# Reading a Binding Site Built Around an Aspartate

One aspartate stands out on this target surface: five residues of the starting binder gather around it. The target is Protein hit from Bifidobacterium, whose family takes its name from a histidine triad motif. The binder is a 64-residue miniprotein. Nothing here was measured in a laboratory; structures and binding effects alike are computational predictions.

The target sequence: MAHIEQSEQGDDCVFCVIVRGEAPCRPVMESRLALCFLSNDDQADYHLLVIPKRHAVNVLDCDAESLHAVADLAQRVGRHLVDDCGFDGVDLLNTSFVGDQSVMHLHVHLIARKYGDGLDTWPKLPGRSLGLDAAWRALR

The starting binder, which is the first parent sequence: RELTEEEAEALKRAIKRAAEEYGDSNFKSAYNYVKNDKDLDFLKGWLPYFKRLYEKYEERRKRQ

A model of the two together, with the target as the first chain:
Amino acid sequence: MAHIEQSEQGDDCVFCVIVRGEAPCRPVMESRLALCFLSNDDQADYHLLVIPKRHAVNVLDCDAESLHAVADLAQRVGRHLVDDCGFDGVDLLNTSFVGDQSVMHLHVHLIARKYGDGLDTWPKLPGRSLGLDAAWRALR
Amino acid sequence: RELTEEEAEALKRAIKRAAEEYGDSNFKSAYNYVKNDKDLDFLKGWLPYFKRLYEKYEERRKRQ
């Protein structure tokens, strides 16, 4: 985990500057505490991000009000994609794992889906090596 | 003034080099956010942020 350092403030956080209007985004939907905009990556045609306006690194340090606002906006955007934009569904993805998290500002990925679109947002995992009772016991 | 295609690609290369040289997560995030975007007006809107970030880095280098 060498060289992974992120300011928890937000002065130079790329999503915070978007929220403050200091750099542009392609907005899709907005509420008082959350913003949805188009991702600029090249992985899919309809990959959106829903973020809290207040800086939080991920779900683990986000205040409840902001987290609830993100969930609410994600629901509204997902409904819009299916009800108004002709998609068959939507995948919601989020990580609070430093090894996977590229921007240290909580963001929920919404990926609009159609049958036959060729996307693999739910890859197979290697499989279970621990019995269910043992796993359950370890989490208590 | 308008940003040319050549200037935009040069900007992306400069941000990528800065991210690699300094390991700064803000440079990495900024590069990832703009690297695939070809809209010159959109990229121009990011110039003030990139300039500010680069100036903060240069200030830190001078203090070392």
């Amino acid at each position: 985990m060498a060289h992974i350092e992120q300011s928890e403030q937000g002065d130079d956080c790329v999503f915070c500057v978007i929220v403050r209007g200091e750099a542009p985004c392609r907005p899709v939907m907005e509420s008082r505490l959350a913003l949805c905009f188009l991702s600029n990556d090249d992985q899919a045609d309809y990959h959106l991000l829903v973020i809290p306006k207040r800086h939080a690194v991920n779900v683990l340090d986000c205040d409840a009000e902001s987290l609830h606002a993100v969930a609410d906006l994600a629901q509204r955007v997902g409904r819009h994609l299916v009800d108004d934009c002709g998609f068959d569904g939507v995948d919601l993805l989020n990580t609070s794992f430093v090894g996977d998290q590229s921007v240290m500002h909580l963001h929920v990925h919404l990926i609009a889906r159609k049958y036959g679109d060729g996307l693999d947002t739910w890859p197979k995992l290697p499989g279970r090596s621990l019995g269910l009772d043992a796993a359950w016991r370890a989490l208590r | 003034r308008e940003l040319t295609e050549e200037e935009a690609e040069a900007l992306k290369r400069a941000i990528k080099r800065a991210a690699e040289e300094y390991g700064d997560s803000n440079f990495k995030s900024a590069y990832n956010y703009v690297k695939n975007d070809k809209d010159l007006d959109f990229l121009k809107g990011w110039l003030p942020y990139f300039k500010r970030l680069y100036e903060k880095y240069e200030e830190r280098r001078k203090r070392q």

The aspartate is the target's Asp12. In the starting model, binder residues Arg52 and Lys56 form salt bridges with it, while Asn26, Tyr49 and Leu53 lie against it. Nearby, the target offers a greasy patch (Val14, Val17, Ile18), a turn at Pro24 to Arg26, and a polar stretch from Ser39 to Asp42. The binder meets all this with its second helix, its third helix and the loop between them. Each candidate below changes the current parent sequence, and a candidate predicted to bind better becomes the next parent.

## Asp24 to Ser with Ser29 to Gly

Binder Asp24 sits in a loop with no steady target contact. Ser29, on helix 2, rests against the target's Val14. Does pairing Asp24 to Ser with Ser29 to Gly improve binding, or is it a liability?

It's a liability, and a large one by prediction. The model no longer settles on a way for the binder to sit, so there are no new contacts to read. Glycine has no side chain to offer Val14, which may matter, but the two replacements are not separated. The parent sequence stays.

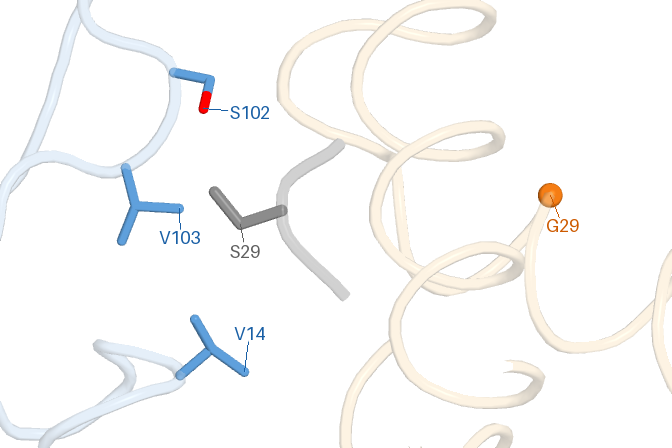
Close-up of binder Ser29 to Gly near target Val14, Ser102 and Val103, with the old side chain gray, the new one orange and target residues blue; the variant is laid onto the earlier design's pose. Here and below, any dashes link polar atoms that lie close in one sampled model; some don't hold up in repeat predictions, and the text doesn't count them.

## Asn26 to Arg, Asn36 to Asp and Leu53 to Glu

Binder Asn26 (helix 2) and Leu53 (helix 3) both lie against the target's Asp12, and loop residue Asn36 lies against its Asp42. Imagine a version of this binder that differs from the parent sequence only by Asn26 to Arg, Asn36 to Asp and Leu53 to Glu. How would its affinity for the target compare?

Much lower predicted affinity than the parent, which is kept. Arg26 does gain a salt bridge with Asp12, but Asp36 faces the like charge of Asp42, Glu53 holds no steady contact, and binder Tyr49 stops packing against Asp12. Glu53 brings a negative charge toward an already negative residue, a possible cause that this trio cannot isolate.

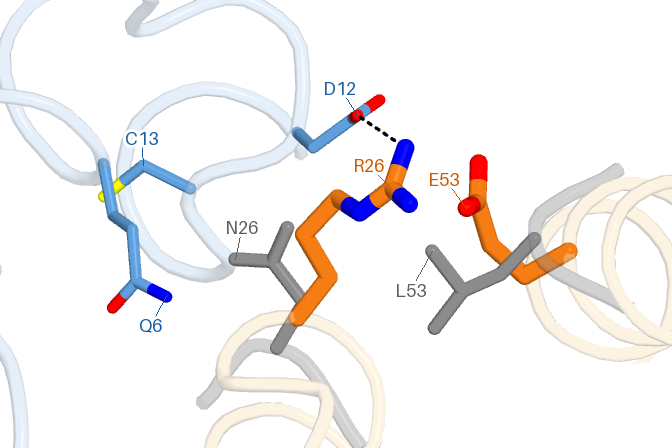
Close-up of binder Asn26 to Arg and Leu53 to Glu near target Gln6, Asp12 and Cys13.

## Ala30 to Leu with Tyr33 to Gln

Both positions are on helix 2. Binder Ala30 has no steady contact; Tyr33 lies against the target's Ile18, Phe37 and Asn40, and its backbone hydrogen-bonds to Asn40. Does this pair of replacements weaken or strengthen binding to the target?

It strengthens binding, according to the prediction, and the candidate becomes the parent sequence. Leu30 grazes the target's Val14. Gln33 packs against Val14 and keeps the backbone hydrogen bond to Asn40, while binder Trp46 loses a hydrogen bond to the backbone of Pro24. The contacts do not clearly explain the gain, nor show which replacement brings it.

## Val34 to Tyr with Asp39 to Ser

Binder Val34, on helix 2, lightly meets the target's Asn40. Asp39, in the loop, lightly meets its Arg26. If we introduced Val34 to Tyr and Asp39 to Ser, should we expect the binder to improve?

No, expect a steep decline, so the parent is unchanged. Yet the modelled contacts look richer: Tyr34 packs against Asn40, binder Asn36 hydrogen-bonds to Asp42, and Trp46 recovers its bond to the Pro24 backbone. Ser39 still only brushes Arg26. These contacts do not explain the result.

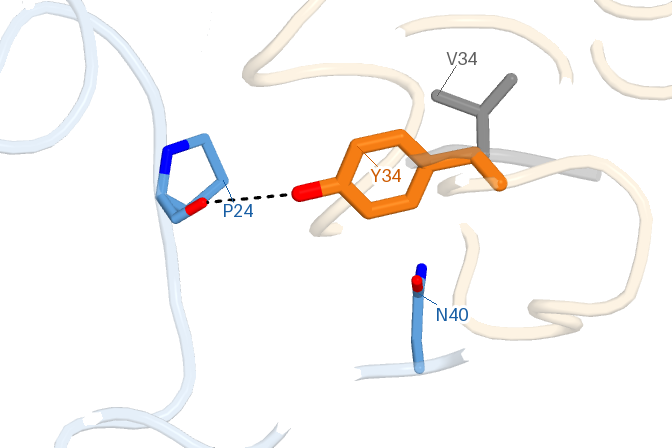
Close-up of binder Val34 to Tyr near target Pro24 and Asn40.

## Asn26 to Met, Asn32 to Gln and Asn36 to Asp

On helix 2, binder Asn26 packs against the target's Asp12 and Asn32 skims Asn40. In the loop, Asn36 packs against Asp42 and hydrogen-bonds to the backbone of Asn40. Does changing them to Met26, Gln32 and Asp36 improve binding, or is it a liability?

Neither; it's predicted to be roughly neutral, and the parent sequence stays. Met26 still packs against Asp12, Gln32 still skims Asn40, and Asp36 stays against Asp42 despite the matching charge. Binder Tyr49, Leu53 and Lys56 all lose packing on Asp12, so the contacts alone do not show why the prediction holds level.

## Leu30 to Ile, Asn32 to Thr and Val34 to Asn

All three binder residues are on helix 2 and touch the target only lightly: Leu30 at Val14, Asn32 and Val34 at Asn40. Imagine a version of this binder that differs from the parent sequence only by Leu30 to Ile, Asn32 to Thr and Val34 to Asn. How would its affinity compare?

Lower predicted affinity than the parent, which remains. Thr32 packs against the target's Asp41, but Ile30 and Asn34 have no steady contact. Binder Asn26 and Tyr49 gain hydrogen bonds to the Val14 backbone, while Asn26 leaves Asp12 and Trp46 leaves Val17. That lost greasy contact at Val17 may contribute, though the three replacements remain entangled.

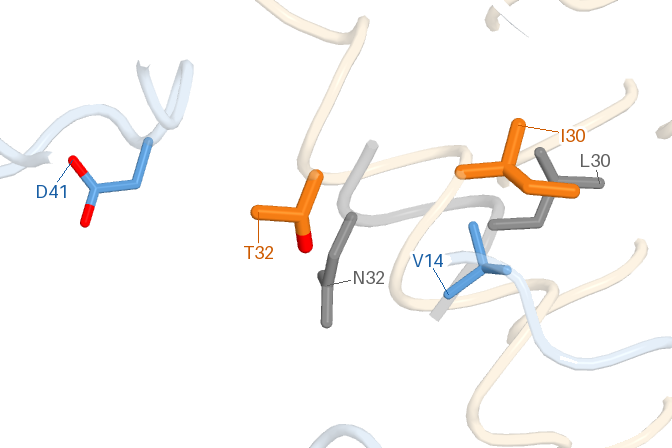
Close-up of binder Asn32 to Thr and Leu30 to Ile near target Val14 and Asp41.

## Leu30 to Ile, Asn32 to Gln and Lys56 to Tyr

Binder Leu30 and Asn32 have the same light contacts as before, with the target's Val14 and Asn40. Lys56, on helix 3, packs against Asp12 and forms a salt bridge with it. Does replacing them with Ile30, Gln32 and Tyr56 weaken or strengthen binding to the target?

It weakens binding, by prediction, and the parent stays. Ile30 and Gln32 keep their light contacts, but Tyr56 turns to the target's Ile4. Binder Asn26 and Leu53 lose Asp12, and Trp46 loses Val17. Tyrosine cannot replace the positive charge that lysine offers Asp12, a likely but unisolated factor.

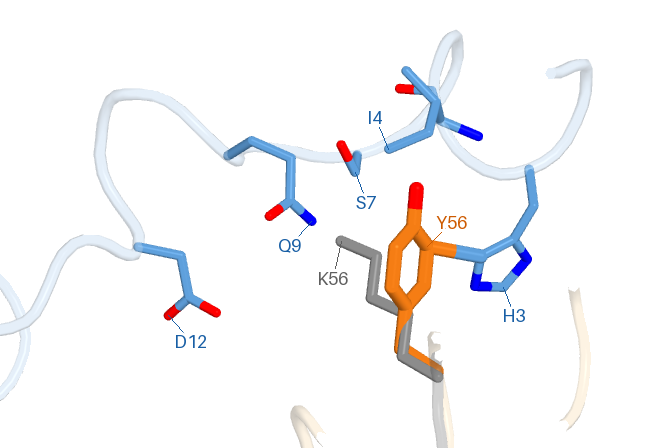
Close-up of binder Lys56 to Tyr near target His3, Ile4, Ser7, Gln9 and Asp12.

## Ser29 to Phe, Gly45 to Tyr and Leu53 to Val

Binder Ser29 (helix 2) packs against the target's Val14 and hydrogen-bonds to the backbone of Ser102. On helix 3, Gly45 grazes Glu22, Ala23 and Pro24, and Leu53 packs against Asp12. If we introduced Phe29, Tyr45 and Val53, should we expect the binder to improve?

Yes, improvement is expected, and this candidate becomes the parent sequence. Phe29 reaches the target's Val14, Phe15, Leu49 and Val103; Tyr45 packs against Pro24; Val53 stays on Asp12. Binder Ser25 now bonds to the Ser102 backbone, and Asn26 trades Asp12 for Cys13 and the Val14 backbone. A large greasy ring suits that greasy pocket, a plausible reason, though the trio is scored together.

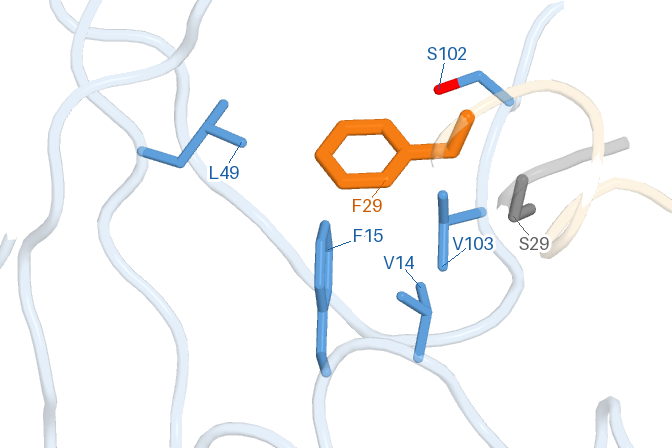
Close-up of binder Ser29 to Phe near target Val14, Phe15, Leu49, Ser102 and Val103.

## Asn36 to Ser with Trp46 to Phe

Binder Asn36 hydrogen-bonds to the target's Asp42. Trp46, on helix 3, covers Val14, Val17, Ile18, Ala23 and Pro24, and hydrogen-bonds to the Pro24 backbone. Does this pair of replacements improve binding, or is it a liability?

It's a liability, with a large predicted loss, and the parent is kept. Ser36 only skims Asp42, and Phe46 keeps just Ala23 and Pro24. Binder Arg60 gains a salt bridge with Asp12 while Tyr49 loses its packing there. Phenylalanine is smaller than tryptophan and cannot form its side-chain hydrogen bond, which may account for part of the drop.

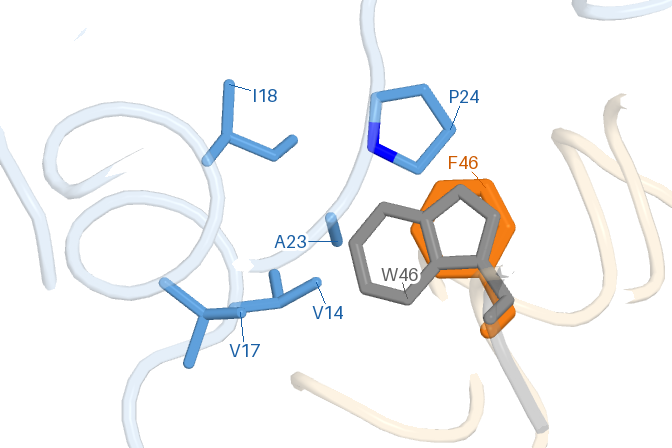
Close-up of binder Trp46 to Phe, tested with Asn36 to Ser, near target Val14, Val17, Ile18, Ala23 and Pro24.

## Ser25 to Pro with Trp46 to Phe

Here the Trp46 replacement has a different partner. Binder Ser25, on helix 2, hydrogen-bonds to the backbone of the target's Ser102; Trp46 has the broad contacts just described. Imagine a version that differs from the parent sequence only by Ser25 to Pro and Trp46 to Phe. How would its affinity compare?

Far lower predicted affinity than the parent, which stays. Pro25 merely brushes Ser102 and Val103, and Phe46 again keeps only Ala23 and Pro24. The recurring loss around Trp46 adds to the suspicion that its size matters, but Pro25 also gives up a hydrogen bond.

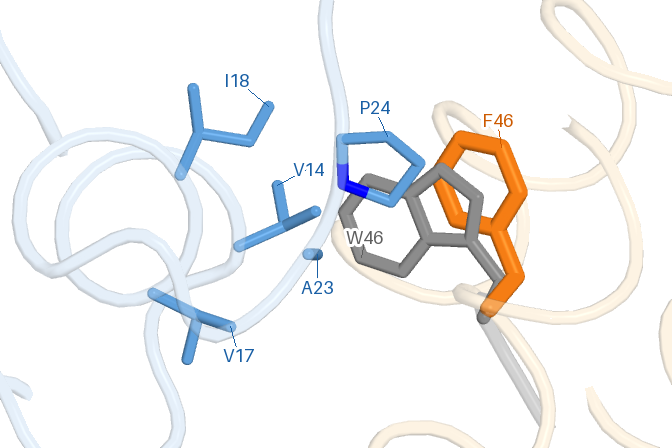
Close-up of binder Trp46 to Phe, tested with Ser25 to Pro, near target Val14, Val17, Ile18, Ala23 and Pro24.

## Phe29 to Gly, Asp37 to Leu and Phe42 to Asp

Binder Phe29 fills the pocket of Val14, Phe15, Leu49 and Val103. Loop residue Asp37 forms a salt bridge with the target's Arg26, and Phe42, on helix 3, lies across Pro24, Cys25 and Arg26. Do these three replacements weaken or strengthen binding to the target?

They weaken it severely, in the prediction, and the parent is unchanged. Gly29 grazes Val14, Ser102 and Val103; Leu37 moves to Asn40; Asp42 takes over a salt bridge with Arg26 and still meets Pro24. Binder Asn26, Leu30 and Gln33 pick up packing, but Ser25 and Asn26 lose hydrogen bonds. Two aromatic side chains vanish at once, a likely cost that cannot be divided between them.

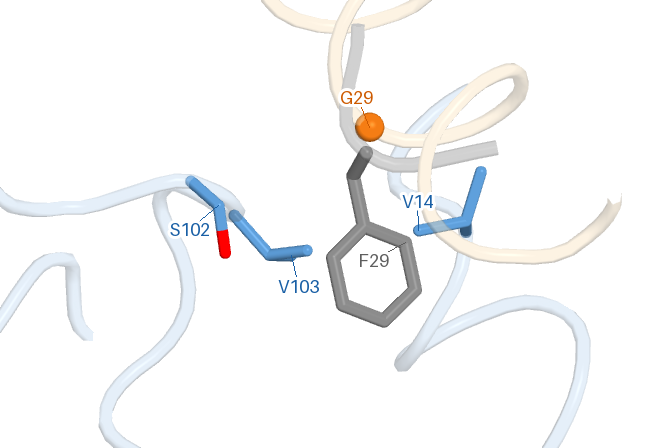
Close-up of binder Phe29 to Gly near target Val14, Ser102 and Val103, with the old binder laid onto the new pose.

## Phe29 to Leu, Asn36 to Asp and Arg60 to Glu

Binder Phe29 occupies the same greasy pocket, Asn36 hydrogen-bonds to the target's Asp42, and Arg60, on helix 3, has no steady contact. If we introduced Leu29, Asp36 and Glu60, should we expect the binder to improve?

No, expect a steep decline; the parent sequence stays. The predicted pose is unsettled, so no new contacts can be trusted. Leucine is greasy but lacks phenylalanine's ring, which may matter, though two added negative charges cloud the comparison.

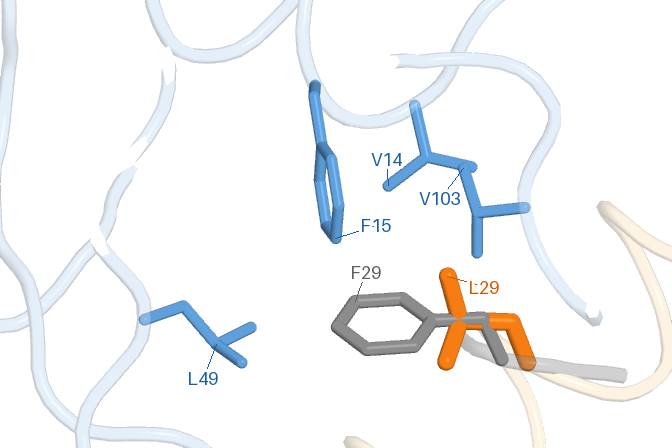
Close-up of binder Phe29 to Leu near target Val14, Phe15, Leu49 and Val103.

## Lys35 to Val with Asp37 to Gly

Binder Lys35, on helix 2, forms a salt bridge with the target's Asp42, and Asp37 forms one with Arg26. Does replacing both improve binding, or is it a liability?

It's a liability, with a large predicted drop, so the parent remains. Val35 has no steady contact and Gly37 only skims Asn40 and Asp42. Binder Asp39 picks up Arg26, and Gln33 bonds to the Asp41 backbone but loses Ser39; Ser25 loses Ser102, and Phe29 loses Leu49. Removing two opposite-charge pairings is a reasonable explanation, without showing which counts more.

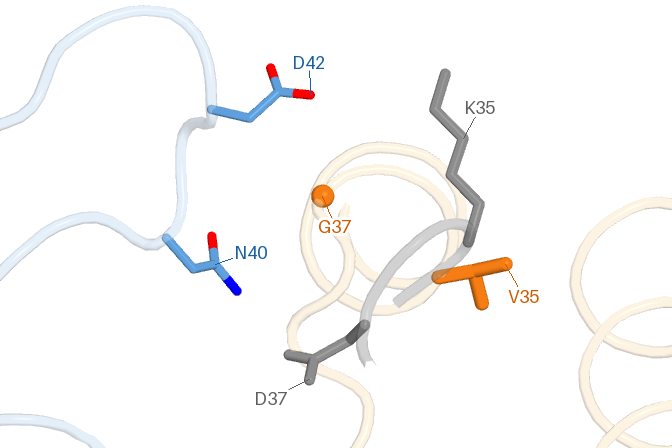
Close-up of binder Asp37 to Gly and Lys35 to Val near target Asn40 and Asp42, with the old binder laid onto the new pose.

## Asp24 to Gln with Tyr49 to His

Binder Asp24 has no steady contact. Tyr49, on helix 3, packs against the target's Asp12, Val14 and Val17, and hydrogen-bonds to the Asp12 backbone. Imagine a version that differs from the parent sequence only by Asp24 to Gln and Tyr49 to His. How would its affinity compare?

Far lower predicted affinity than the parent, which is retained. The model finds no dependable pose. Histidine is smaller and more polar than tyrosine, so it may cover the two valines less well, but the pair is not separated.

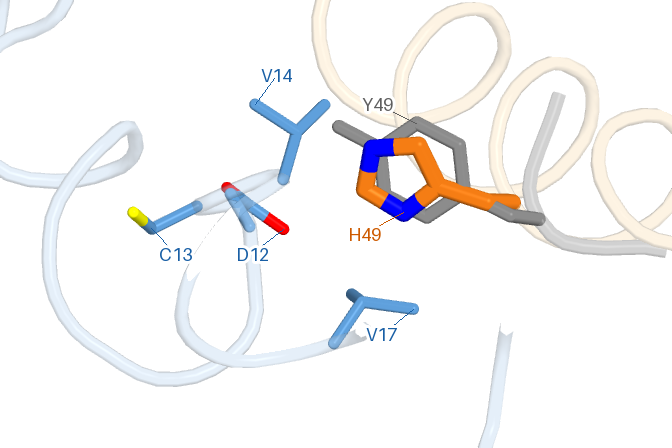
Close-up of binder Tyr49 to His near target Asp12, Cys13, Val14 and Val17.

## Phe42 to Asp with Trp46 to Phe

Both binder residues are on helix 3. Phe42 covers the target's Pro24, Cys25 and Arg26; Trp46 spans Val14 to Pro24 and bonds to the Pro24 backbone. Does this pair weaken or strengthen binding to the target?

It weakens binding greatly, by prediction, and the parent stays. Asp42 forms a salt bridge with Arg26 but loses its packing, and Phe46 keeps Val14, Ile18 and Ala23. Binder Phe29 loses Leu49, and Gln33 loses hydrogen bonds to Ser39 and Asn40. One new charge pairing seems not to repay the lost aromatic surface.

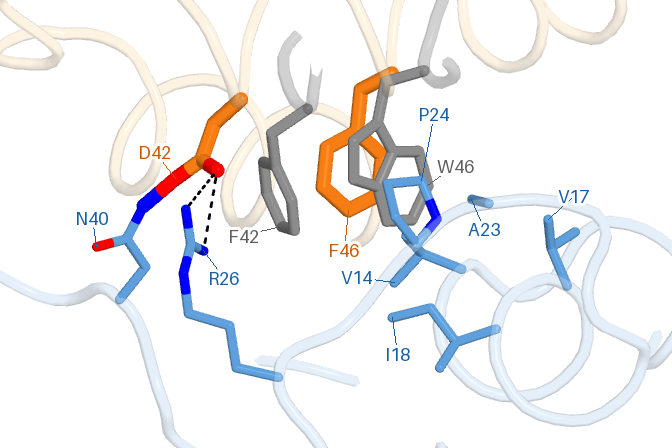
Close-up of binder Trp46 to Phe and Phe42 to Asp near target Val14, Val17, Ile18, Ala23, Pro24, Arg26 and Asn40.

## Asp39 to Glu with Lys56 to Ile

Binder Asp39 brushes the target's Arg26, and Lys56 packs against Asp12 with a salt bridge. If we introduced Glu39 and Ile56, should we expect the binder to improve?

No, expect a decline, and the parent is kept. Glu39 still brushes Arg26, while Ile56 has no steady contact. Binder Tyr22 and Tyr57 reach the target's Ile4, but Arg52 loses its salt bridge with Asp12 and binder Asp24 brings a like charge near it. Less positive charge around Asp12 is the likely problem.

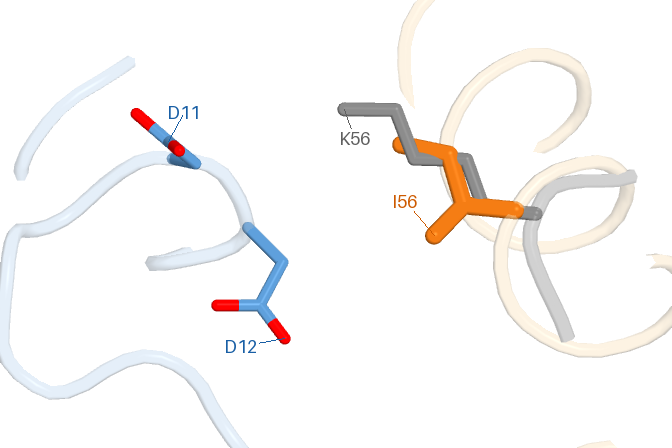
Close-up of binder Lys56 to Ile near target Asp11 and Asp12.

## Tyr45 to Gly with Arg60 to Val

Binder Tyr45 packs against the target's Pro24, and Arg60 has no steady contact. Both are on helix 3. Does this pair of replacements improve binding, or is it a liability?

It improves binding, the prediction says, and the candidate becomes the parent sequence. Gly45, the residue originally found here, grazes Glu22, Ala23 and Pro24. Val60 has no steady contact, and binder Asn26 loses Cys13. With fewer contacts than before, the interface does not explain the gain.

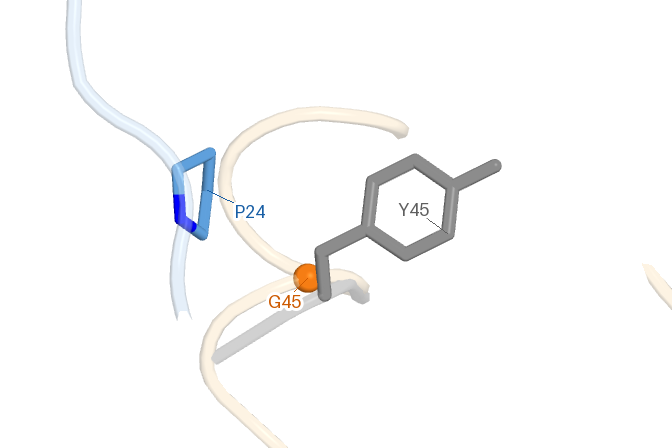
Close-up of binder Tyr45 to Gly near target Pro24.

## Phe29 to Met, Asp39 to Val and Tyr49 to Asn

Binder Phe29 fills the greasy pocket, Asp39 brushes the target's Arg26, and Tyr49 covers Asp12, Val14 and Val17 while bonding to the Asp12 backbone. Imagine a version that differs from the parent sequence only by Met29, Val39 and Asn49. How would its affinity compare?

Far lower predicted affinity than the parent, which holds. No reliable pose emerges. Two aromatic rings are lost together, which may be the main cost, but the trio cannot tell us how much each matters.

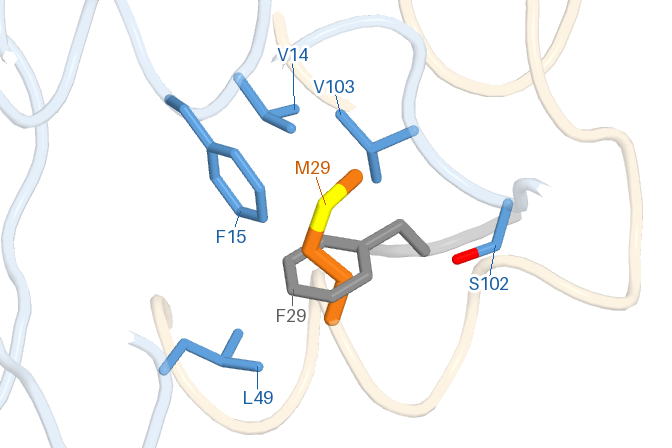
Close-up of binder Phe29 to Met near target Val14, Phe15, Leu49, Ser102 and Val103, with the variant laid onto the earlier design's pose.

## Phe29 to Val with Trp46 to Arg

Binder Phe29 and Trp46 face the target's greasy surface from helices 2 and 3, meeting at Val14. Trp46 also bonds to the Pro24 backbone. Does replacing them with Val29 and Arg46 weaken or strengthen binding to the target?

It weakens binding, with a large predicted loss and no settled pose. Valine is smaller than phenylalanine, and arginine puts a charge where a greasy ring had been; either could contribute. The parent sequence stands.

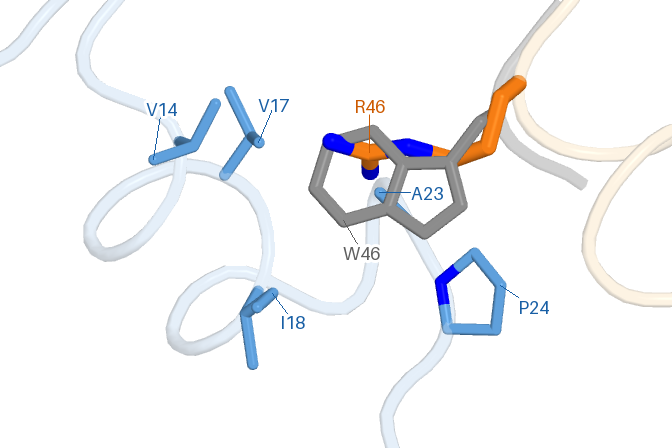
Close-up of binder Trp46 to Arg near target Val14, Val17, Ile18, Ala23 and Pro24, with the variant laid onto the earlier design's pose.

## The sequence that remains

The best design is the parent from the Tyr45 to Gly and Arg60 to Val candidate. It is predicted to bind far better than the starting binder, with a confident modelled interface, though real binding is untested. It differs from the start by Phe29, Leu30, Gln33, Val53 and Val60.

The final binder sequence: RELTEEEAEALKRAIKRAAEEYGDSNFKFLYNQVKNDKDLDFLKGWLPYFKRVYEKYEEVRKRQ

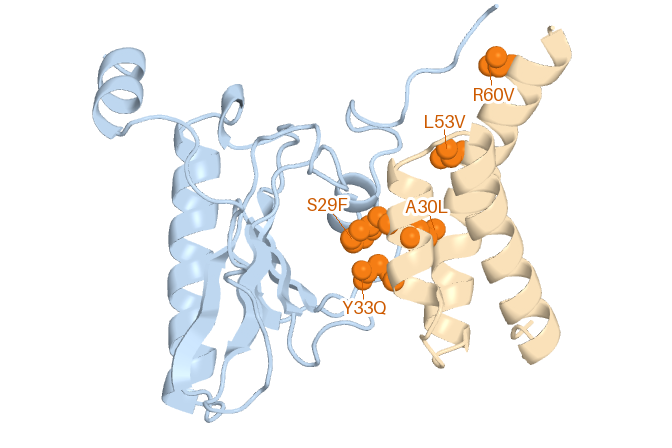
The whole final complex, with the target pale blue, the binder pale orange and the side chains that differ from the start shown as orange spheres.

## What this target wants from a binder

The predictions favor aromatic side chains over the greasy patch. At binder position 29, phenylalanine arrives in an improving trio, while later changes to glycine, leucine, methionine or valine all come with large losses. Position 46 favors tryptophan: phenylalanine fares badly with three different partners, and arginine with one. Tyrosine at 49 and phenylalanine at 42 look similarly valuable. Every one of these tests includes other replacements, so the pattern is strong but not proof for any single residue.

Around the target's Asp12, the predictions favor positive charge. Lys56 does worse as tyrosine or isoleucine, again in company; Arg52 makes a similar salt bridge but is never tested. At 53, a small greasy residue is compatible with the best design, while glutamate appears only in a failing trio. Across the loop, Lys35 opposite Asp42 and Asp37 opposite Arg26 seem worth keeping as a pair.

What to avoid, then, is trimming the aromatic residues or removing the charges that answer the target's own. Adding negative charge near its aspartates is a doubtful move, though Asp36 is tolerated in one combination. Extra contact is no guarantee either: Tyr34 gains packing in a failing pair, and returning Tyr45 to glycine gives some up in an improving one.